Shaping a nanobody against an archaeal H15 domain protein

The surface this nanobody covers is mostly helical, with some strand and loop alongside, and it mixes aromatic rings with polar and charged side chains. It belongs to an H15 domain-containing protein from Candidatus Nitrosopelagicus sp.

Target sequence: MVFKKPKIPTKDVMKYIEKKKTVTYLQLVSKFCSNERDTELRNFVAHNLRQKIYLQINRGTLKRVSKGKYKFNHN

Starting nanobody: QVQLAESGGGLVQPGGSLRLSCSASGGTFRSYDLGWYRQAPGKQRELVASIISSSSRYTNYADSVKGRFTISRDNVEKRVYLEMNNLKPEDTAVYYCNAFNPDGGYWGQGTQVTVSS

Predicted complex (target, then binder):
Amino acid sequence: MVFKKPKIPTKDVMKYIEKKKTVTYLQLVSKFCSNERDTELRNFVAHNLRQKIYLQINRGTLKRVSKGKYKFNHN
Amino acid sequence: QVQLAESGGGLVQPGGSLRLSCSASGGTFRSYDLGWYRQAPGKQRELVASIISSSSRYTNYADSVKGRFTISRDNVEKRVYLEMNNLKPEDTAVYYCNAFNPDGGYWGQGTQVTVSS
């Protein structure tokens, strides 16, 4: 792979979630992914967003409270 | 409901190769992003490689493994693979298969990879 695709900074995602306390996946997509006009780039950015969510749930900084809904975990 | 089972781990010398495999049963396999994560002793679990639910086209790799590791998926056989080449001692970890989408997520039990002379 010669060309590096853009990635969403994890700190920006977590600051947004912390401010909102509870967010849906669709809210996160709207905030961080919806301004990309290129469909392939938008899919890449959305994939990157999902990977950050998965990792933060595993680390305990996010908790999934229902399908597609997450809350900031203050521990 | 998805069950994941990893295989292919083991002991190899530096510079060696391994191929990890993860089989999935249950659920709708095609609807999940699939990935490999690893966790070394005393460290947090980290992404190694991931591949998007709809296509093998969108992959993501940790910088430390780019050019050495390759993720792929087989939607017919419901498997995800990690081809690992030019292995280094710092690749030593338990490797976990995962399947995630916004609605839910599943992890395998892990397979140990040890790179040592």

Numbering runs sequentially along each chain and follows no antibody scheme. Every structure and every effect on binding here is computed, not measured. Each round makes one or more swaps in the template, meaning the best design so far. The first template is the starting nanobody, which cannot be placed on the target with confidence.

1. Is the nanobody predicted to bind better with D33->S + I52->D + R57->Y? No, worse. The swaps remove an acid from CDR1 and, in CDR2, turn a hydrophobic residue acidic and a basic one aromatic. Neither design has a reliable pose, so contacts cannot explain the decline. The template stays.

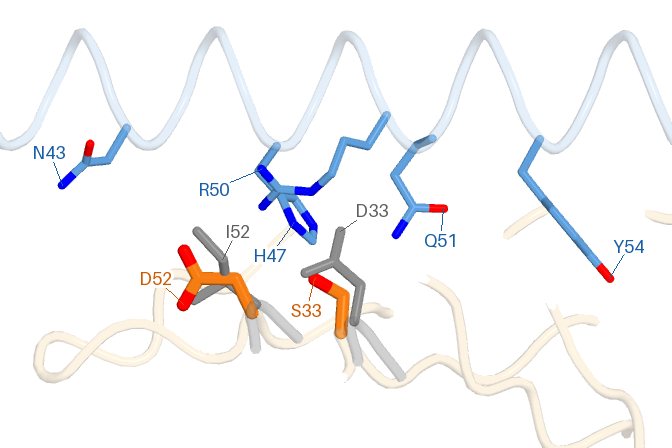
D33->S + I52->D near target N43, H47, R50, Q51 and Y54, with old side chains gray, new ones orange and target residues blue. The close-ups each come from a single predicted structure, whose polar contacts are dashed; the text follows the consensus of the predictions, so the two can differ.

2. Is I51->E + N101->T + P102->N expected to improve on the template? No, it is a step backward. CDR2 gains a negative charge, while CDR3 trades an amide for a hydroxyl and gives up a rigid proline. The placement remains uncertain, and no single swap can be blamed.

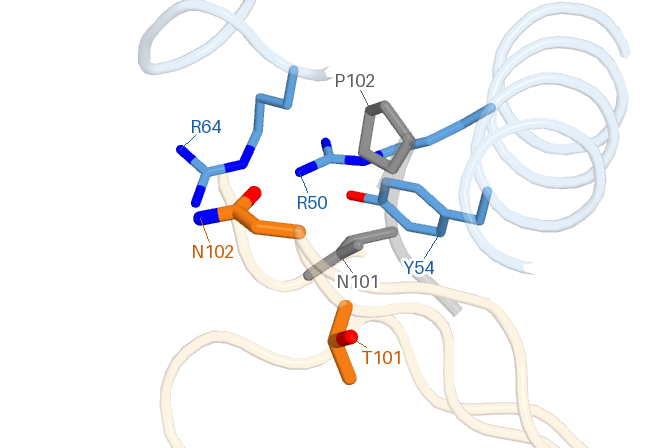
N101->T + P102->N near target R50, Y54 and R64, with the old binder laid onto the new pose.

3. Which way does I52->G shift predicted affinity? Upward, by a large margin. The nanobody now takes a defined pose, with its G52 in CDR2 just grazing target H47. Glycine has no side chain to offer, so the gain probably comes from clearing an obstruction or letting the backbone bend. This design becomes the template.

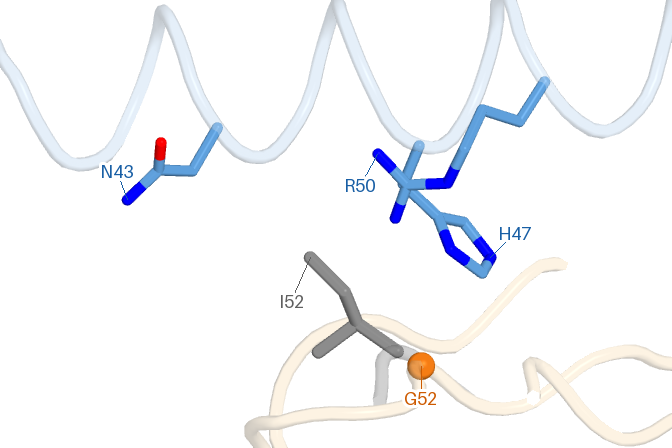
I52->G beside target N43, H47 and R50.

4. Does modelled binding improve with Y58->K + F100->V + G104->Y? No, it gets far worse. In the template, CDR2's Y58 rests against target N43, F44 and H47. In CDR3, F100 lies against target Y54 and hydrogen-bonds to it through the backbone, while G104 brushes target R64. The variant has no dependable pose. Lost aromatic packing or crowding at 104 could be responsible, but the swaps cannot be separated.

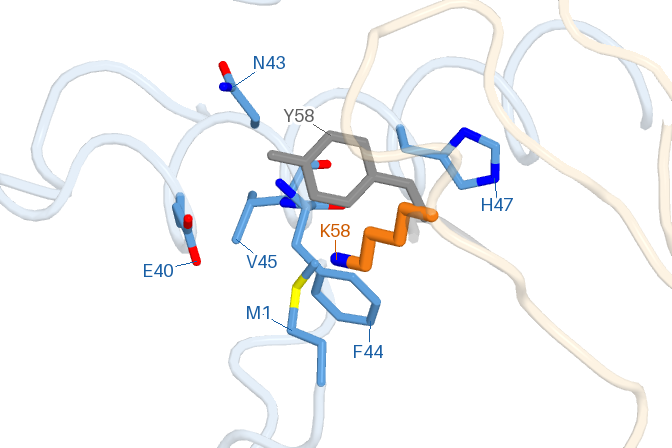
Y58->K, laid onto the earlier pose, near target E40, N43, F44 and H47.

5. Is I51->Y + Y58->W + F100->G a predicted improvement on the template? Yes, an improvement. The binder's W58 spreads its larger ring over target K5, E40, L41 and F44 and hydrogen-bonds to the E40 backbone. Its G100 gives up packing against target Y54 but keeps the backbone bond, and its Y51 only grazes target H47, as isoleucine does. Elsewhere, binder S50 moves its hydrogen bond from target H47 to Q51, binder N60 also bonds to Q51, and binder R45 meets target L55, while binder N101 loses a backbone bond to target R64. The credit belongs to the set, and all three swaps enter the template.

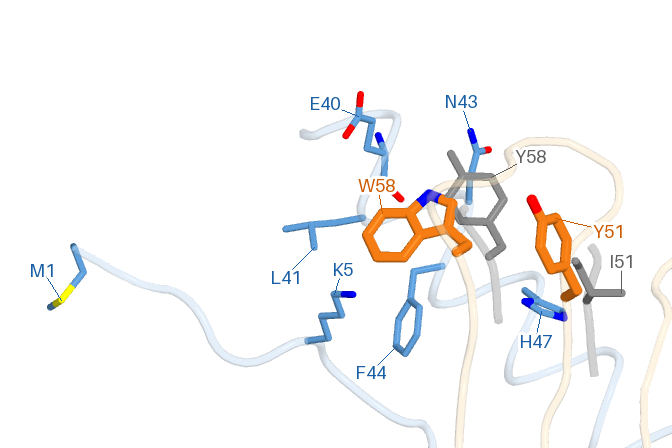
I51->Y + Y58->W with target K5, E40, L41, F44 and H47.

6. In which direction does S31->N move computed affinity? Neither; it is likely unchanged. This CDR1 position makes no lasting contact as serine or as asparagine, which probably explains the tolerance. A backbone hydrogen bond appears from binder Y61 to target K7 without evident benefit, and the template keeps serine.

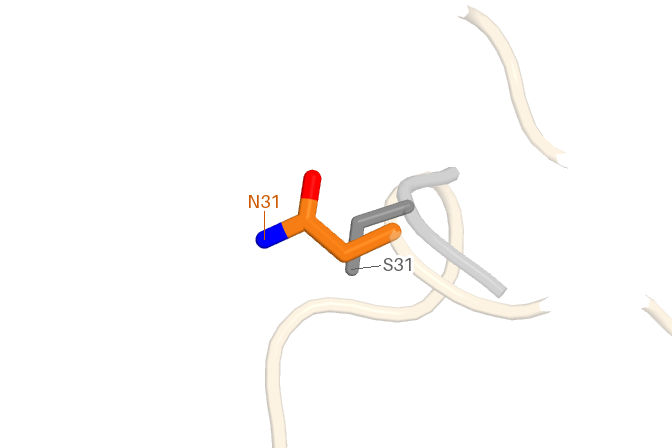
S31->N, with no target residue close enough to be drawn.

7. Should we expect tighter binding with S50->I? No, the prediction is far worse. The binder's S50, in CDR2, sits against target Q51 and hydrogen-bonds to it. With isoleucine, the nanobody can no longer be placed reliably. The swap both removes a hydroxyl and adds branched bulk, and either could upset a close polar contact.

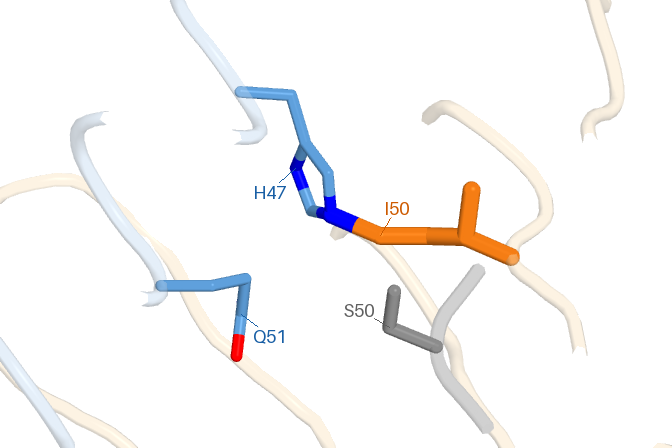
S50->I beside target H47 and Q51.

8. Is D103->G computed to be an advance on the template? No, a step backward. In CDR3, D103 lies against target K67 and hydrogen-bonds to the backbone of target G68. Glycine instead makes a backbone bond to target R64, and the salt bridge from binder R57 to target E40 disappears. An acid plausibly suits this target loop, with its lysine and its available backbone.

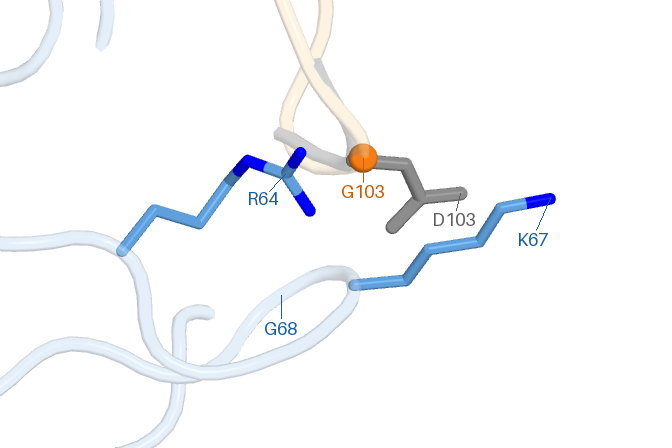
D103->G near target R64, K67 and G68.

9. Where does Y51->N send predicted affinity? Neither up nor down. Both the large ring and the small amide at this CDR2 position only skim target H47, suggesting that the ring adds little to the interface. Binder S50 regains its hydrogen bond to H47 with no clear gain, so tyrosine stays.

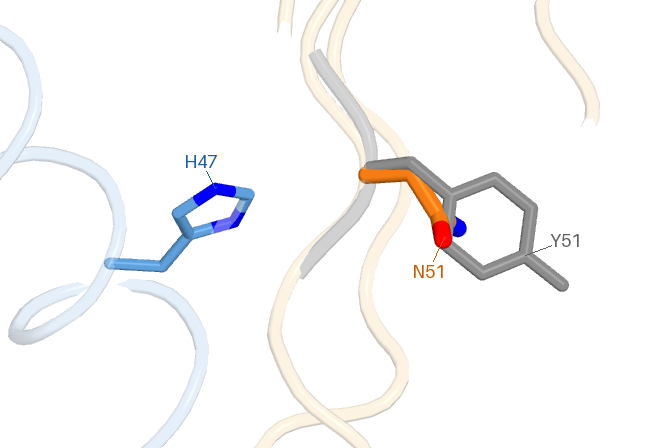
Y51->N next to target H47.

10. Is the nanobody modelled to bind better with R57->K? No, about the same. CDR2's R57 forms a salt bridge with target E40, whereas lysine keeps the positive charge but hardly reaches the acid. The bridge therefore seems to be worth little, as is common when water competes for the charges. The template retains arginine.

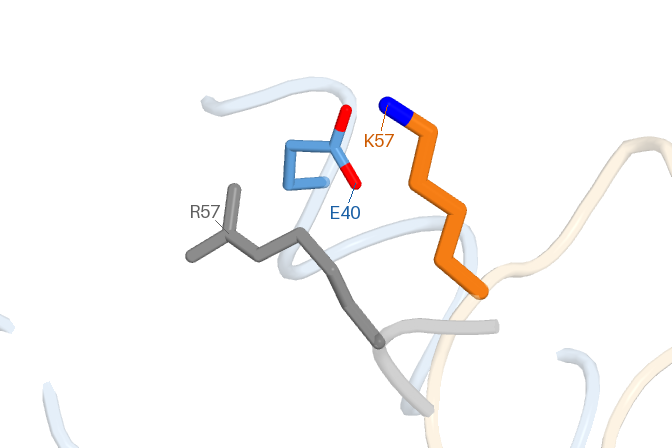
R57->K next to target E40.

11. Does S50->G count as a predicted improvement? No, a large step backward. Glycine removes the side chain that touches and hydrogen-bonds to target Q51, and the pose becomes uncertain. Since shrinking this residue fares as badly as enlarging it to isoleucine, crowding alone cannot explain both results. The hydroxyl itself appears to matter.

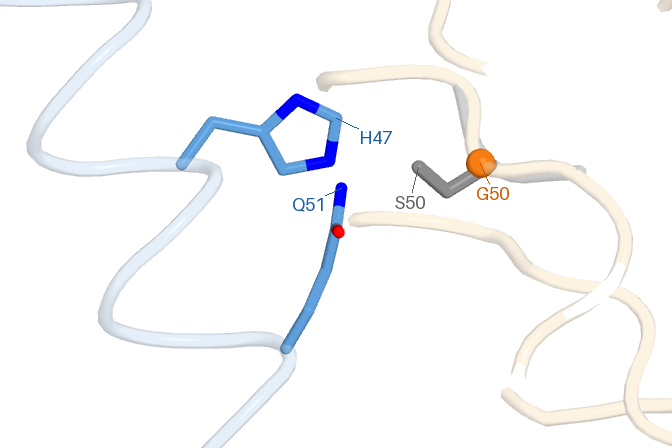
S50->G, laid onto the earlier pose, with target H47 and Q51.

12. How does S50->F shift expected affinity? Sharply downward. A large nonpolar ring replaces the serine bonded to target Q51, and again no trustworthy pose emerges. Every replacement tried here lacks a side chain able to hydrogen-bond, which supports the inference that hydrophobic bulk cannot stand in for this polar contact.

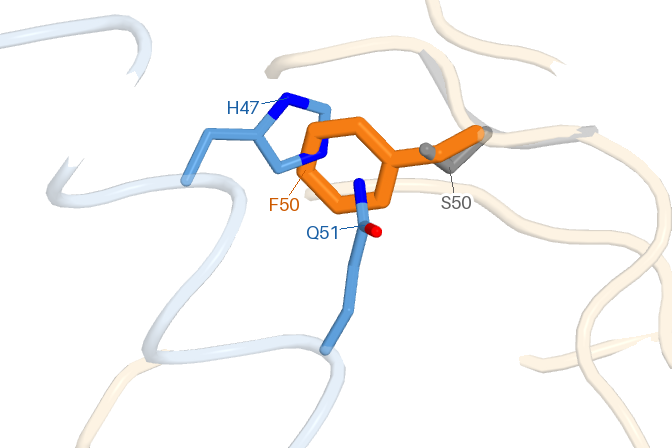
S50->F, laid onto the earlier pose, with target H47 and Q51.

13. Is computed binding stronger with P102->Y? No, weaker. CDR3's P102 nestles against target Y25 and R50, with backbone hydrogen bonds to target Y70 and to the backbone of target G68. Tyrosine keeps that packing and the Y70 bond but exchanges G68 for target Y54. Farther off, binder S50 and N60 lose their bonds to target Q51. New contacts form, from binder Y37, S50 and D103 to target Q51, H47 and R64 respectively, but apparently do not compensate. Proline's stiffness may hold the loop in a shape that seats the whole interface.

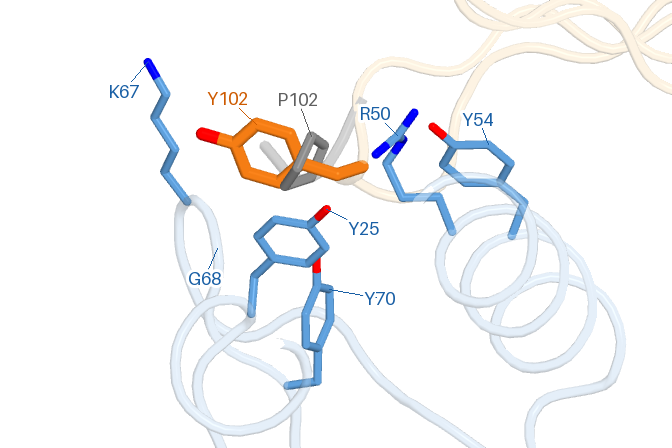
P102->Y among target Y25, R50, Y54, K67, G68 and Y70.

14. Is T59->P predicted to surpass the template? Yes, it is an improvement. Threonine at this CDR2 position has no steady contact, and proline only brushes target F44, while binder S50 adds a hydrogen bond to target H47. So light a touch explains little. Proline may instead steady the backbone beside the binder's W58. The swap is carried into the template.

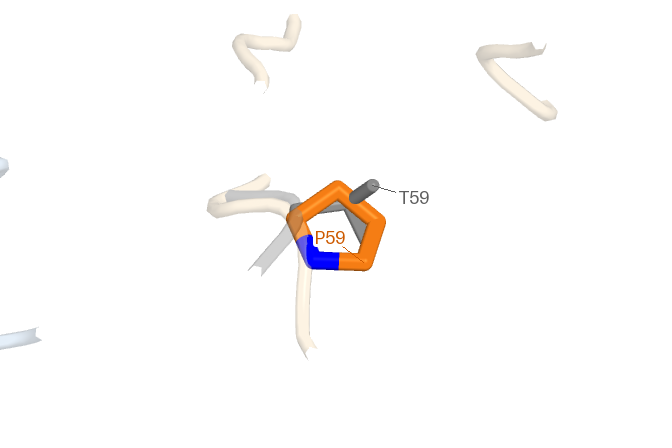
T59->P, with no target residue near enough to be drawn.

15. Which way does G52->L move modelled affinity? Downward, and steeply. In the current template, the backbone of G52 hydrogen-bonds to target H47. Leucine replaces that bond with packing against H47, and binder W58 picks up contact with target K5. Added packing need not help: the side chain probably keeps CDR2 from approaching the helix closely, as the original isoleucine may also do.

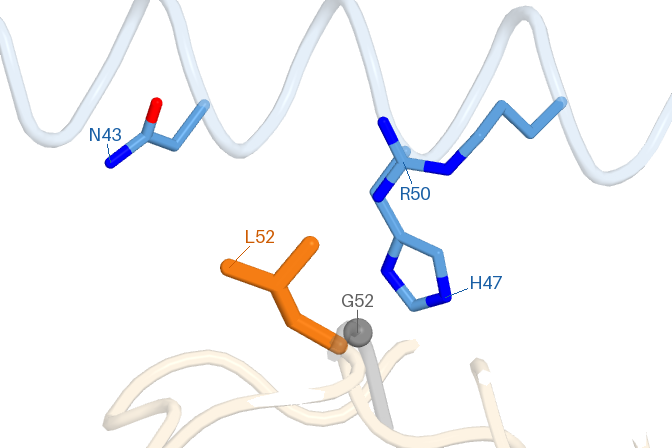
G52->L beside target N43, H47 and R50.

16. Do the predictions show better binding with Y51->D + S55->R + R57->L? No, far worse. All three CDR2 residues make only glancing contact in the template, Y51 with target H47, and S55 and R57 with target E40. Yet the variant has no convincing pose. These faint contacts do not explain the loss, and this round alone cannot assign it to one swap.

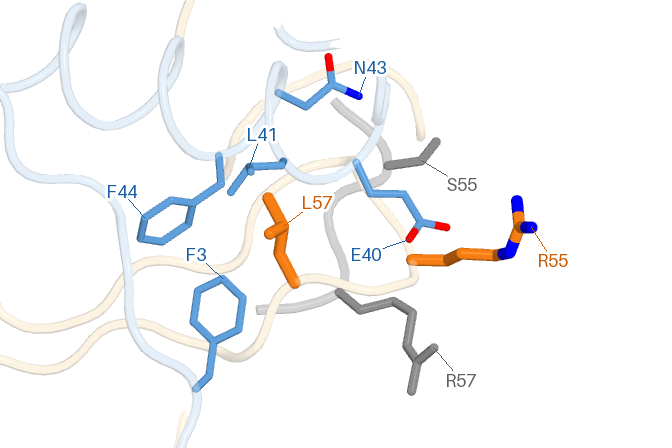
S55->R + R57->L near target F3, E40, L41, N43 and F44.

17. Is G52->H expected to do better than the template? No, it is a long step backward. Histidine puts a ring where glycine's backbone bonds to target H47, and the nanobody loses its defined placement. With this polar ring faring poorly alongside leucine and isoleucine, the likely problem is size or lost backbone freedom rather than polarity.

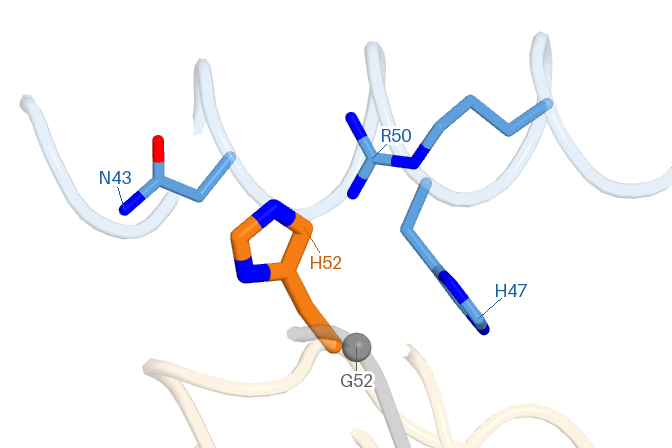
G52->H beside target N43, H47 and R50.

18. What does Y51->D alone do to predicted affinity? It drives it far downward. The light touch on target H47 gives way to an uncertain pose, so this swap could suffice to explain round 16. Asparagine, nearly the same shape, is tolerated here, which points to the negative charge, perhaps because it disturbs the packing of CDR2. The glutamate in round 2 fits that reading, though it comes with other swaps.

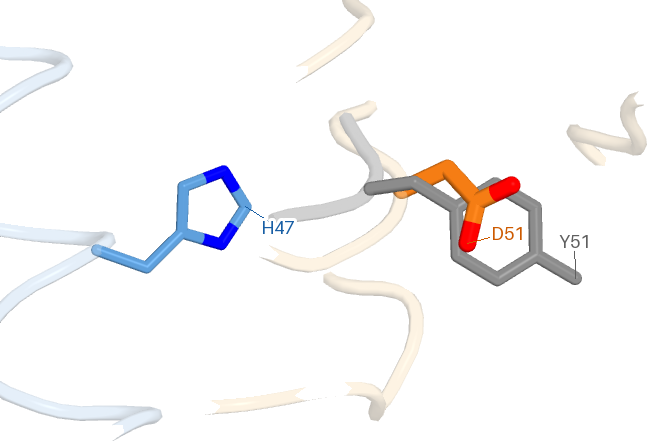
Y51->D, laid onto the earlier pose, with target H47.

The best design overall is the template from round 14, carrying I51->Y + I52->G + Y58->W + T59->P + F100->G. It is predicted to bind far better than the start, although its modelled interface is only moderately confident.

Final nanobody: QVQLAESGGGLVQPGGSLRLSCSASGGTFRSYDLGWYRQAPGKQRELVASYGSSSSRWPNYADSVKGRFTISRDNVEKRVYLEMNNLKPEDTAVYYCNAGNPDGGYWGQGTQVTVSS

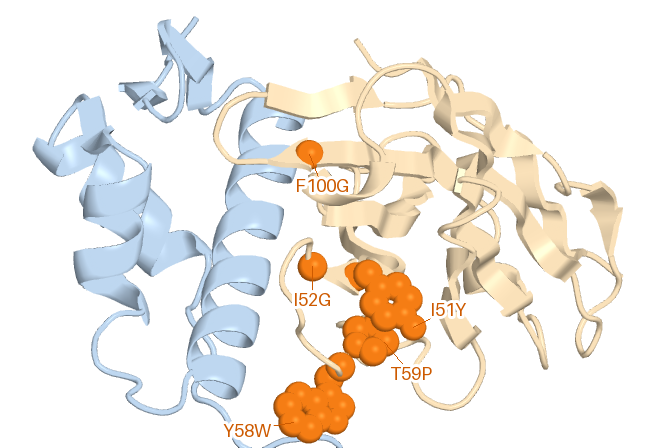
The whole final complex, with the target pale blue, the binder pale orange and the side chains that differ from the start as orange spheres.

The predictions favor a binder that brings small residues up to the target's H47 and Q51. That means serine at binder position 50, hydrogen-bonding to both, and glycine at 52, whose backbone reaches H47. Nearby, they favor proline at binder 59 and seem to prefer an aromatic ring at 58 over target E40 and F44, though that position is never changed alone. In CDR3, they favor proline at 102 against target Y25 and R50, and aspartate at 103 beside target K67 and G68. Binder positions 100 and 101 hold target Y54 through the backbone, and 100 needs no ring to do so.

Other modelled contacts, not tested individually, complete the interface. Binder D33 forms a salt bridge with target R50, framework N60 bonds to target N48 and Q51, and framework Y37, Q44 and R45 cover the target's L55, N58 and R59.

The predictions leave room for conservative swaps at binder 31 and 57, and for a neutral ring or amide at 51. They disfavor an acid at 51, bulk at 52, loss of the hydroxyl at 50, tyrosine in place of the proline at 102, and removal of the acidic side chain at 103.